Side-chain replacements in a nanobody against LeuA

The target was the allosteric (dimerisation) domain-containing protein of 2-isopropylmalate synthase LeuA, from a Myxococcales bacterium.

Target sequence: MGDTDNDEIGRAAAAALEAANTWRGERWFEAADIQLVLELNGGQAPVVTGWTARLGNVEIAGAATAVIALEMLRDVFRNTTASRRTRR

Starting nanobody, numbered sequentially along the chain: QVQLVESGGGLVQAGDSLRLSCAASGLTSSDNILGWFRQAPGREREFVASINYDGNTRYGTDSVKGRFAISRDNAKNTMYLQMNSLKPEDTAVYYCAALVLIRTLRYRLYWGQGTQVTVSS

Structure prediction before any mutation:
């Protein structure tokens, strides 16, 4: 199954973007700053092995779907923000 | 090497409970997040629940919240998913996953092979 709901990808990307800008403390990142990258095997017969999502200096590799990659990206930014607030 | 091995799946009837286990090895840092995903036939793999090393949990859709409970035993490097009030729509392959920091700001998801859960009406 290779089909993905474009609305679902868009919602996950928006949530990751919001989490990153919350972490930043300002509207710094734009949607175009998000990169989604298809992972392939190292062999001669290409097989999709996963997805990588990047925003800013944060990278999530090895996700089974683009939505998962974006959700993990969101979660990393949310966890970093919470840690920063609790340390104060 | 990160290795994740699921167990506890099976065939049950609607309303039953199951407890899934995931034995994790090769985790390089205590700052990891363990989680469960599931994939039903013809659908994309979806997030079910996660738990970080400190025990903070997150749950996916409202349909699993309140019915499923994730926990971990850091001494055994084992994570559990207690699934109560199972419904036929919970039928899926359940995958253990680990989100591991492998370099500064770079994370990788590792996956188990999956365990089948089938809920008959």
């Amino acid at each position: 199954m290779g089909d993905t709901d474009n609305d679902e990808i868009g919602r996950a990307a928006a949530a990751a973007l919001e989490a990153a800008n919350t972490w930043r403390g300002e509207r710094w990142f734009e949607a175009a700053d998000i990169q989604l990258v298809l992972e392939l095997n190292g062999g001669q017969a290409p097989v999709v092995t996963g997805w990588t999502a990047r925003l800013g200096n944060v990278e999530i590799a090895g996700a089974a779907t683009a939505v998962i990659a974006l959700e993990m990206l969101r979660d990393v930014f949310r966890n970093t923000t919470a840690s920063r607030r609790t340390r104060r | 090497q990160v290795q994740l091995v699921e167990s506890g799946g099976g065939l049950v009837q609607a309303g039953d409970s199951l407890r899934l286990s995931c034995a994790a090895s090769g985790l390089t840092s205590s700052d990891n997040i363990l989680g469960w995903f599931r994939q039903a036939p013809g659908r994309e793999r979806e997030f079910v629940a996660s738990i970080n090393y400190d025990g903070n949990t997150r749950y996916g859709t409202d349909s699993v919240k309140g019915r499923f409970a994730i926990s971990r035993d850091n001494a055994k490097n084992t994570m559990y998913l207690q699934m109560n009030s199972l419904k036929p729509e919970d039928t899926a392959v359940y995958y253990c996953a680990a989100l591991v920091l492998i370099r500064t700001l770079r994370y990788r998801l590792y996956w188990g092979q999956g365990t089948q859960v089938t809920v008959s009406s």

Nothing was tested at the bench; every structure and every effect on binding came from a model.

The first mutant combined R58Q and R108S, and its predicted grip on the target loosened. In the binder's CDR2, Arg58 had formed a salt bridge with target Asp75, though close to the like charge of Arg74. Gln58 instead hydrogen-bonded to target Arg78. In CDR3, Ser108 only grazed the target's Ala61, against which the arginine had rested. New contacts from binder Ile33, Phe47 and Ser50 apparently did not compensate, and the starting design was kept.

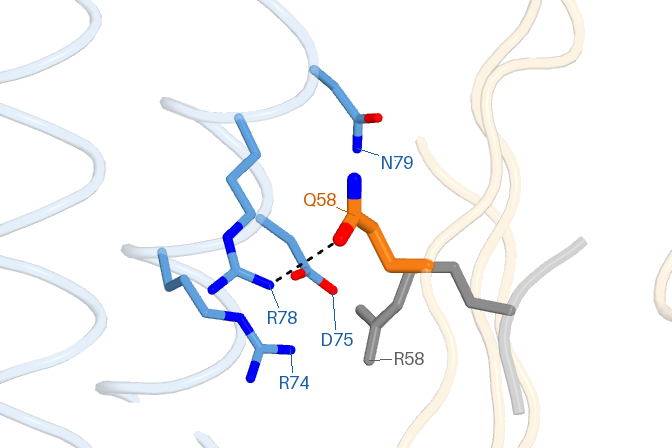
R58Q near target Arg74, Asp75 and Arg78, with the old side chain gray, the new one orange and target residues blue. Dashes in these pictures mark polar contacts in a single prediction; the text goes by what most predictions agree on, which may be fewer bonds.

With R106P and R108L, the nanobody was predicted to bind far more loosely, and no reliable pose emerged. Arg106 had paired with the target's Glu59. Proline has no charge to offer and restricts the backbone, which may have disturbed the neighbouring hydrogen bonds to the target's strand, although a share for Leu108 could not be excluded.

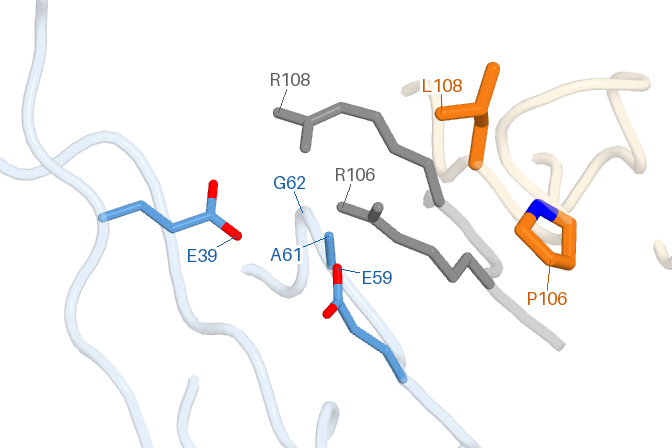
R106P and R108L laid onto the earlier pose, near target Glu59 and Ala61.

Computed affinity following L99I and L109R turned out much lower, and the mutant could not be placed with confidence. Both CDR3 leucines had touched target Met72, with Leu99 also reaching Ile60 and Leu109 reaching Ala63. A charged arginine would be costly to bury among these nonpolar groups, making it the likelier, though unproven, cause.

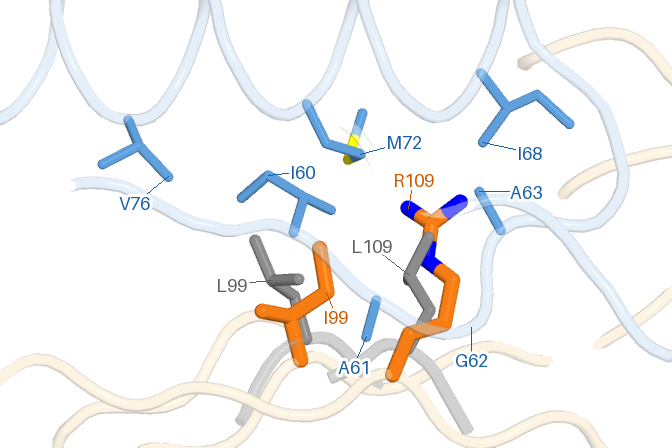
L109R and L99I laid onto the earlier pose, near target Ile60, Ala63 and Met72.

R106K together with L109W was a large loss for predicted binding, again without a dependable pose. Lysine preserved the positive charge that had faced target Glu59. Tryptophan is much bulkier than leucine and may not have fitted between the target's Ala63 and Met72.

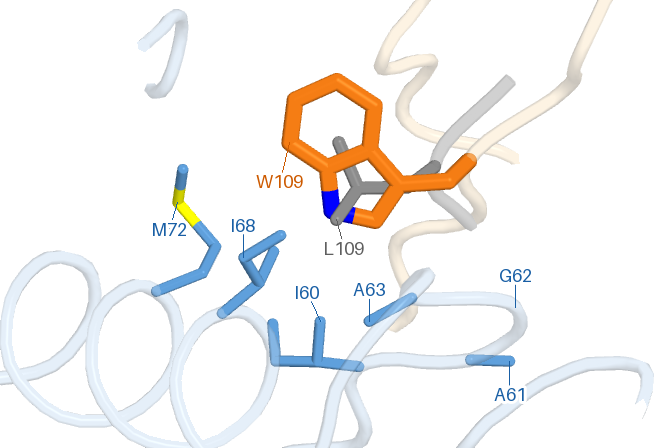
L109W near target Ile60, Ala63 and Met72.

After R106K and R108H, the modelled affinity was higher. Lys106 kept the packing and salt bridge with target Glu59, and His108 lay against target Ala61 as the arginine had. These unchanged contacts did not explain the gain, but the tolerance of lysine pointed to tryptophan as the previous mutant's difficulty. Both replacements were carried forward in the best design so far.

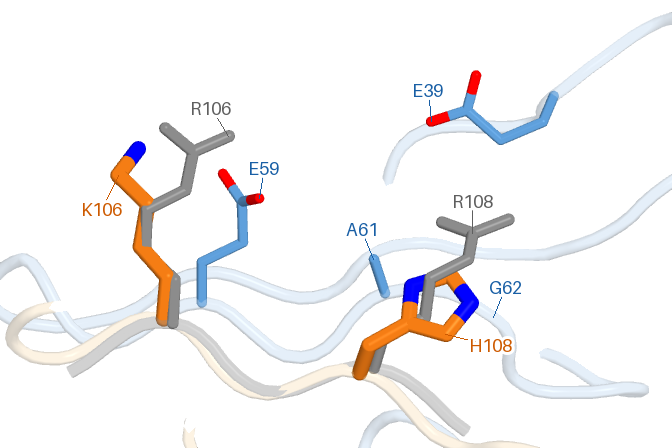
R108H and R106K near target Glu59 and Ala61.

The predicted grip of the next mutant, H108L with L109T, loosened greatly, and its pose was uncertain. Threonine is smaller and more polar than leucine, so it would probably cover target Ala63 and Met72 poorly. However, Leu108 had now appeared in two sharply weakened mutants, and either replacement could have been responsible.

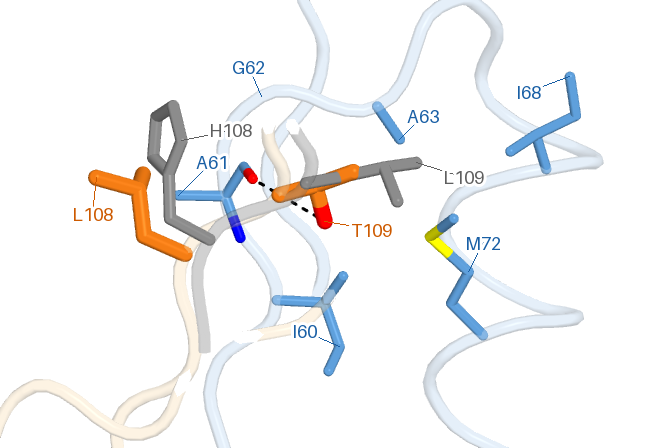
L109T and H108L near target Ala61, Ala63 and Met72.

A mutant carrying L105Q and Y107K was expected to bind much more loosely, with no trustworthy pose. In CDR3, Leu105 had touched target Asn57 and Val58. Tyr107 had covered target Val58, Ile60 and Val76 while its backbone bonded to Glu59 and Ala61. Putting a polar and a charged side chain over this largely hydrophobic surface plausibly cost much of that packing.

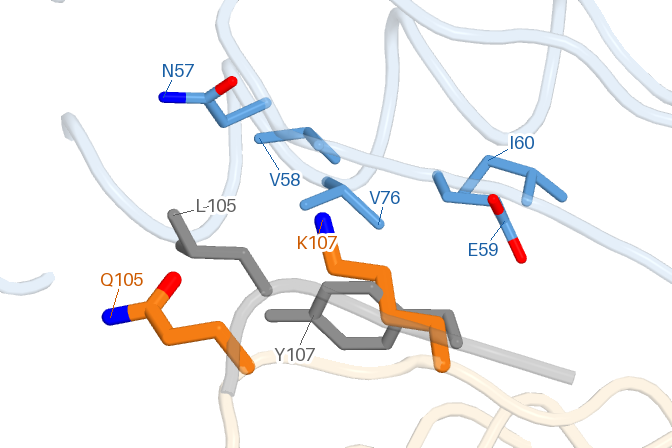
Y107K and L105Q laid onto the earlier pose, near target Val58, Ile60 and Val76.

Predicted affinity following I102L and L109I was essentially unchanged. CDR3 position 102 made no lasting target contact with either side chain. Ile109 kept the backbone bond to target Ala61 and the packing on Ala63 and Met72, and added Ile60, but binder Lys106 lost its salt bridge to Glu59. The two effects may have cancelled, and neither replacement was retained.

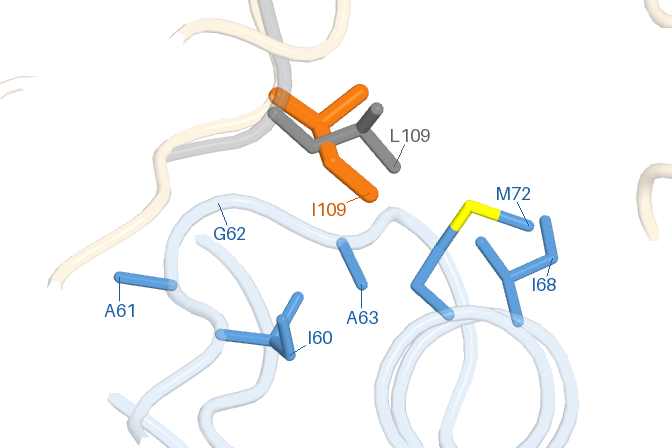
L109I near target Ile60, Ala63 and Met72.

R58Y with K106R was roughly neutral for computed binding. Tyr58 gave up the salt bridge to target Asp75, escaped the repulsion from Arg74 and leaned on Arg78. Arg106 still touched target Glu59, although here without a salt bridge. Those ion pairs thus seemed dispensable in this setting, and the best design so far stood.

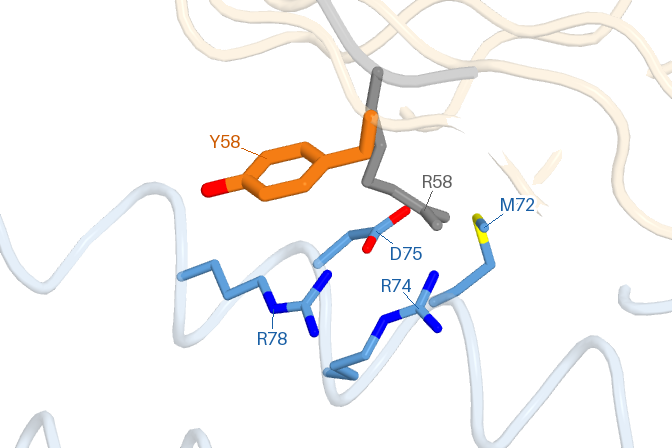
R58Y near target Arg74, Asp75 and Arg78.

After H108I alone, the predicted affinity was lower. Isoleucine scarcely reached the target's Ala61, and a new contact between binder Leu109 and target Gly62 did not make up for it. Histidine's flat ring presumably lay against the alanine better than a branched side chain could, so His108 stayed.

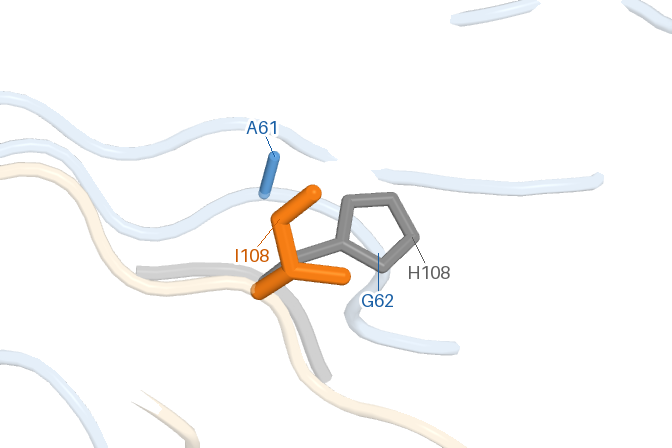
H108I near target Ala61 and Gly62.

The modelled grip of the mutant with R58Y and L105G tightened. Tyr58 again traded the charged contacts for packing on target Arg78. Gly105 shed the side-chain contacts with target Asn57 and Val58 but kept the backbone bond to Glu59, while binder Ile33 and Asn52 gained contact with target Asn79. A smaller, more flexible residue may have let the nanobody settle against the helix, though neither replacement was tested alone. This became the best design so far.

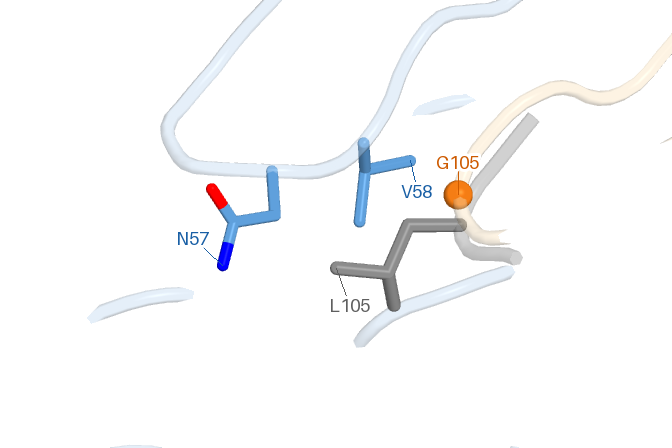
L105G near target Asn57 and Val58.

With Y58S and L99V, the nanobody was predicted to bind about as tightly as the best design so far. Ser58 merely brushed target Arg74, Asp75 and Arg78, and Val99 kept target Met72 but no longer reached Ile60. Trimming both side chains seemed to cost little overall, but the pair was not adopted.

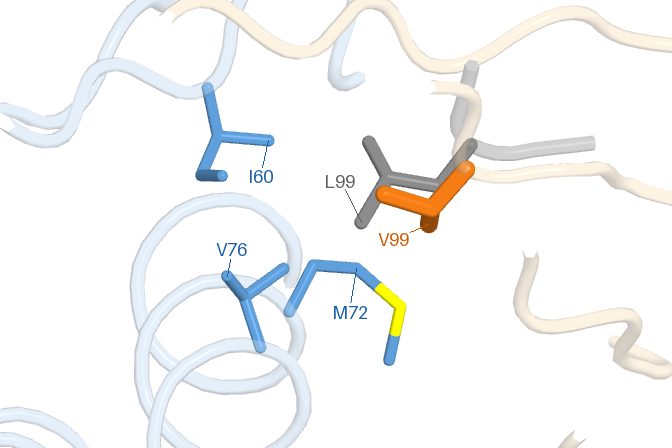
L99V near target Ile60 and Met72.

Computed affinity following Y107G and H108E fell steeply, and no convincing pose remained. Glycine removed the ring that had covered target Val58, Ile60 and Val76. Glutamate replaced the histidine on target Ala61 and brought a negative charge near an already acidic strand. Either could have contributed.

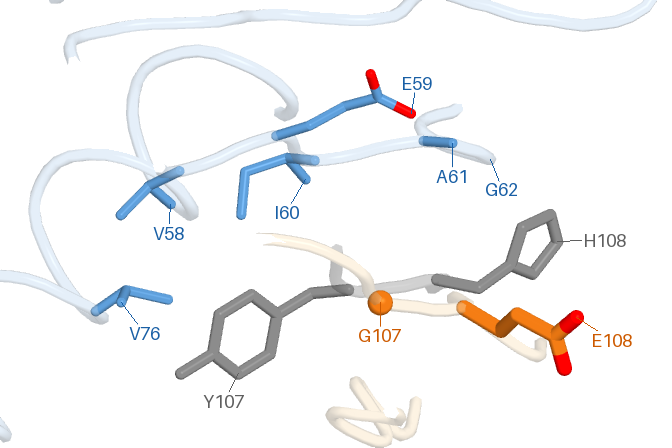
Y107G and H108E laid onto the earlier pose, near target Val58, Ile60, Ala61 and Val76.

Y58F with Y107N was a heavy loss for predicted binding and left the pose unresolved. Phenylalanine removed only a hydroxyl from the ring beside target Arg78. Asparagine placed a short polar group over the target's hydrophobic patch, and seemed the more probable cause.

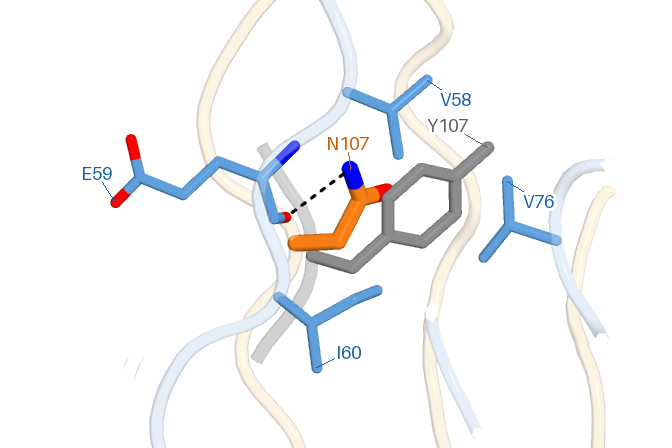
Y107N near target Val58, Ile60 and Val76.

After Y107S alone, the modelled affinity was much lower. Serine retained both backbone hydrogen bonds, to target Glu59 and Ala61, but lost the packing on Val58, Ile60 and Val76. This isolated the tyrosine side chain: backbone pairing was evidently insufficient without it, which also fitted the earlier results with lysine, glycine and asparagine. Tyr107 remained.

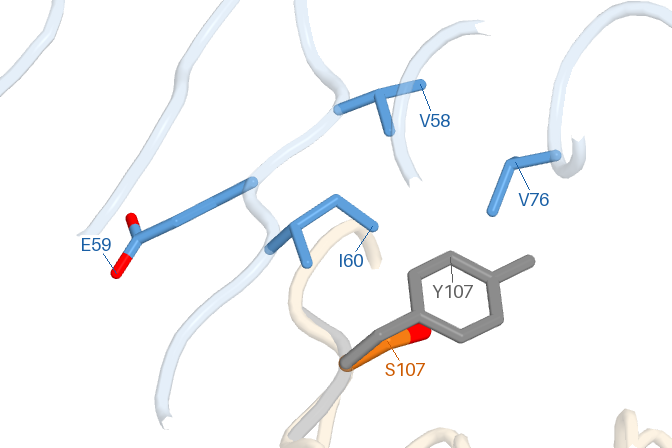
Y107S near target Val58, Ile60 and Val76.

The predicted grip of the mutant combining L99V and L109I tightened. Val99 withdrew from target Ile60 while staying on Met72. Ile109 picked up Ile60 and kept target Gly62, Ala63, Met72 and the backbone bond to Ala61. Each replacement had earlier belonged to a neutral pair, so the two may have complemented one another, with valine making room for isoleucine's branch. Both entered the best design so far.

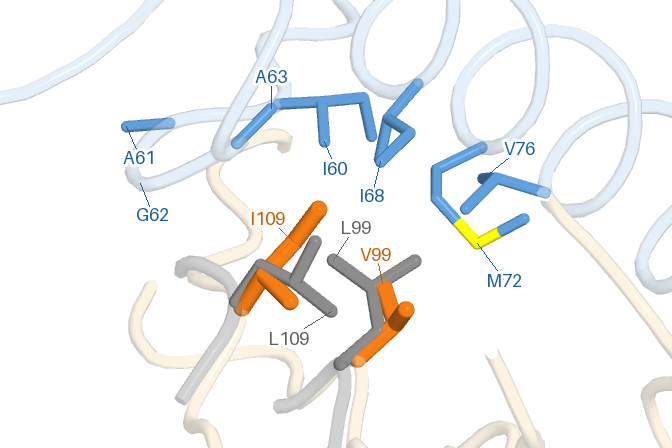
L109I and L99V near target Ile60, Ala63 and Met72.

With Y58S alone, the nanobody was expected to bind more tightly. Serine replaced the ring's packing on target Arg78 with a hydrogen bond, probably a good match for that charged stretch of helix. It had made no such bond in the earlier mutant, and glutamine had made one in a weakened pair, so the benefit appeared to depend on the surrounding residues. Ser58 was carried forward.

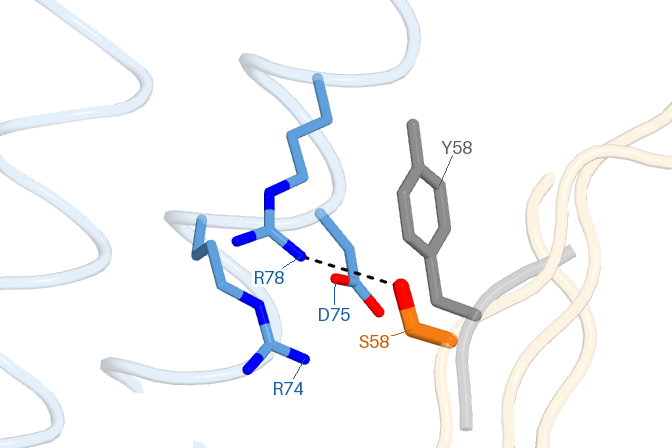
Y58S near target Arg74, Asp75 and Arg78.

Predicted affinity following K106R and I109L turned out far lower. Arg106 maintained the salt bridge to target Glu59, but Leu109 lost target Ile60 and Gly62, and the binder's framework Arg45 came away from target Ala64. With Val99 in place, neither residue 99 nor 109 now touched Ile60, which may explain why a once acceptable leucine no longer served.

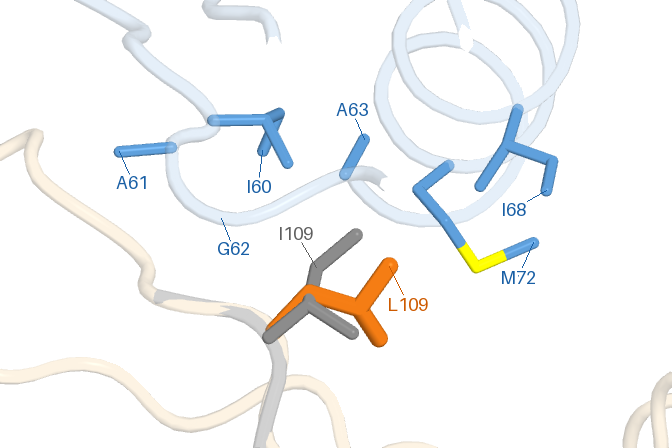
I109L near target Ile60, Gly62 and Met72.

G105L with I109L was likewise a large loss for computed binding. Leu105 regained target Asn57 and Val58, but Leu109 lacked both Ile60 and Met72, and binder Ile33 lost target Asn79. The replacement shared with the preceding mutant suggested that Ile109 mattered, although it was never reverted alone.

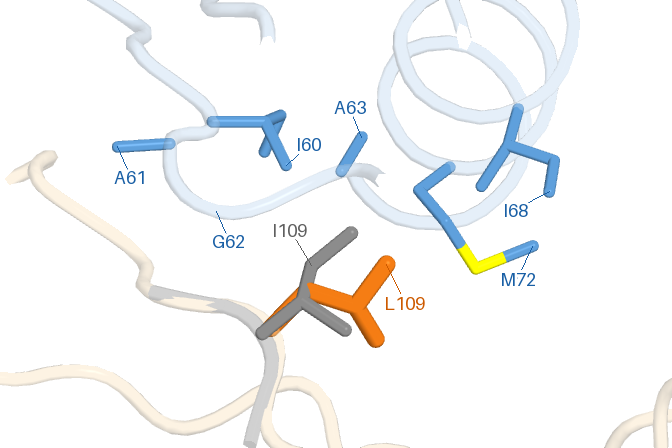
I109L near target Ile60, Ala63 and Met72.

The best design overall carried R58S, L99V, L105G, R106K, R108H and L109I. It had a confidently modelled interface and was predicted to bind far more tightly than the starting nanobody.

Final sequence: QVQLVESGGGLVQAGDSLRLSCAASGLTSSDNILGWFRQAPGREREFVASINYDGNTSYGTDSVKGRFAISRDNAKNTMYLQMNSLKPEDTAVYYCAAVVLIRTGKYHIYWGQGTQVTVSS

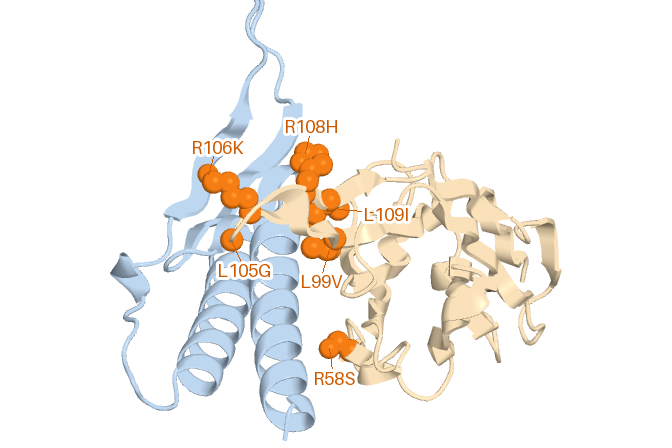
The final complex, with the target pale blue, the binder pale orange and side chains that differ from the start as orange spheres.

The predictions favored a CDR3 that paired its backbone with target Glu59 and Ala61 through positions 105, 107 and 109, and covered the adjoining hydrophobic surface. Tyrosine at 107, lying on target Val58, Ile60 and Val76, was the clearest requirement. Isoleucine at 109 with valine at 99 suited target Ile60 and Met72. The preferred neighbours were glycine at 105, lysine at 106 facing target Glu59, and histidine at 108 over target Ala61.

Outside CDR3, the favored design used small polar groups along the target's helix: binder Ser58 bonded to Arg78, Ser50 to Asp75, and Asp31 and Asn52 to Asn79. Binder Ile33 and the framework's Phe37, Arg45, Phe47 and Trp111 supplied further packing, though only position 58 among all these was varied. The predictions argued against small or polar residues at 107 and isoleucine at 108. Less directly, they disfavored proline at 106, charged, polar or oversized residues at 109, and any combination at 99 and 109 that left target Ile60 untouched by both.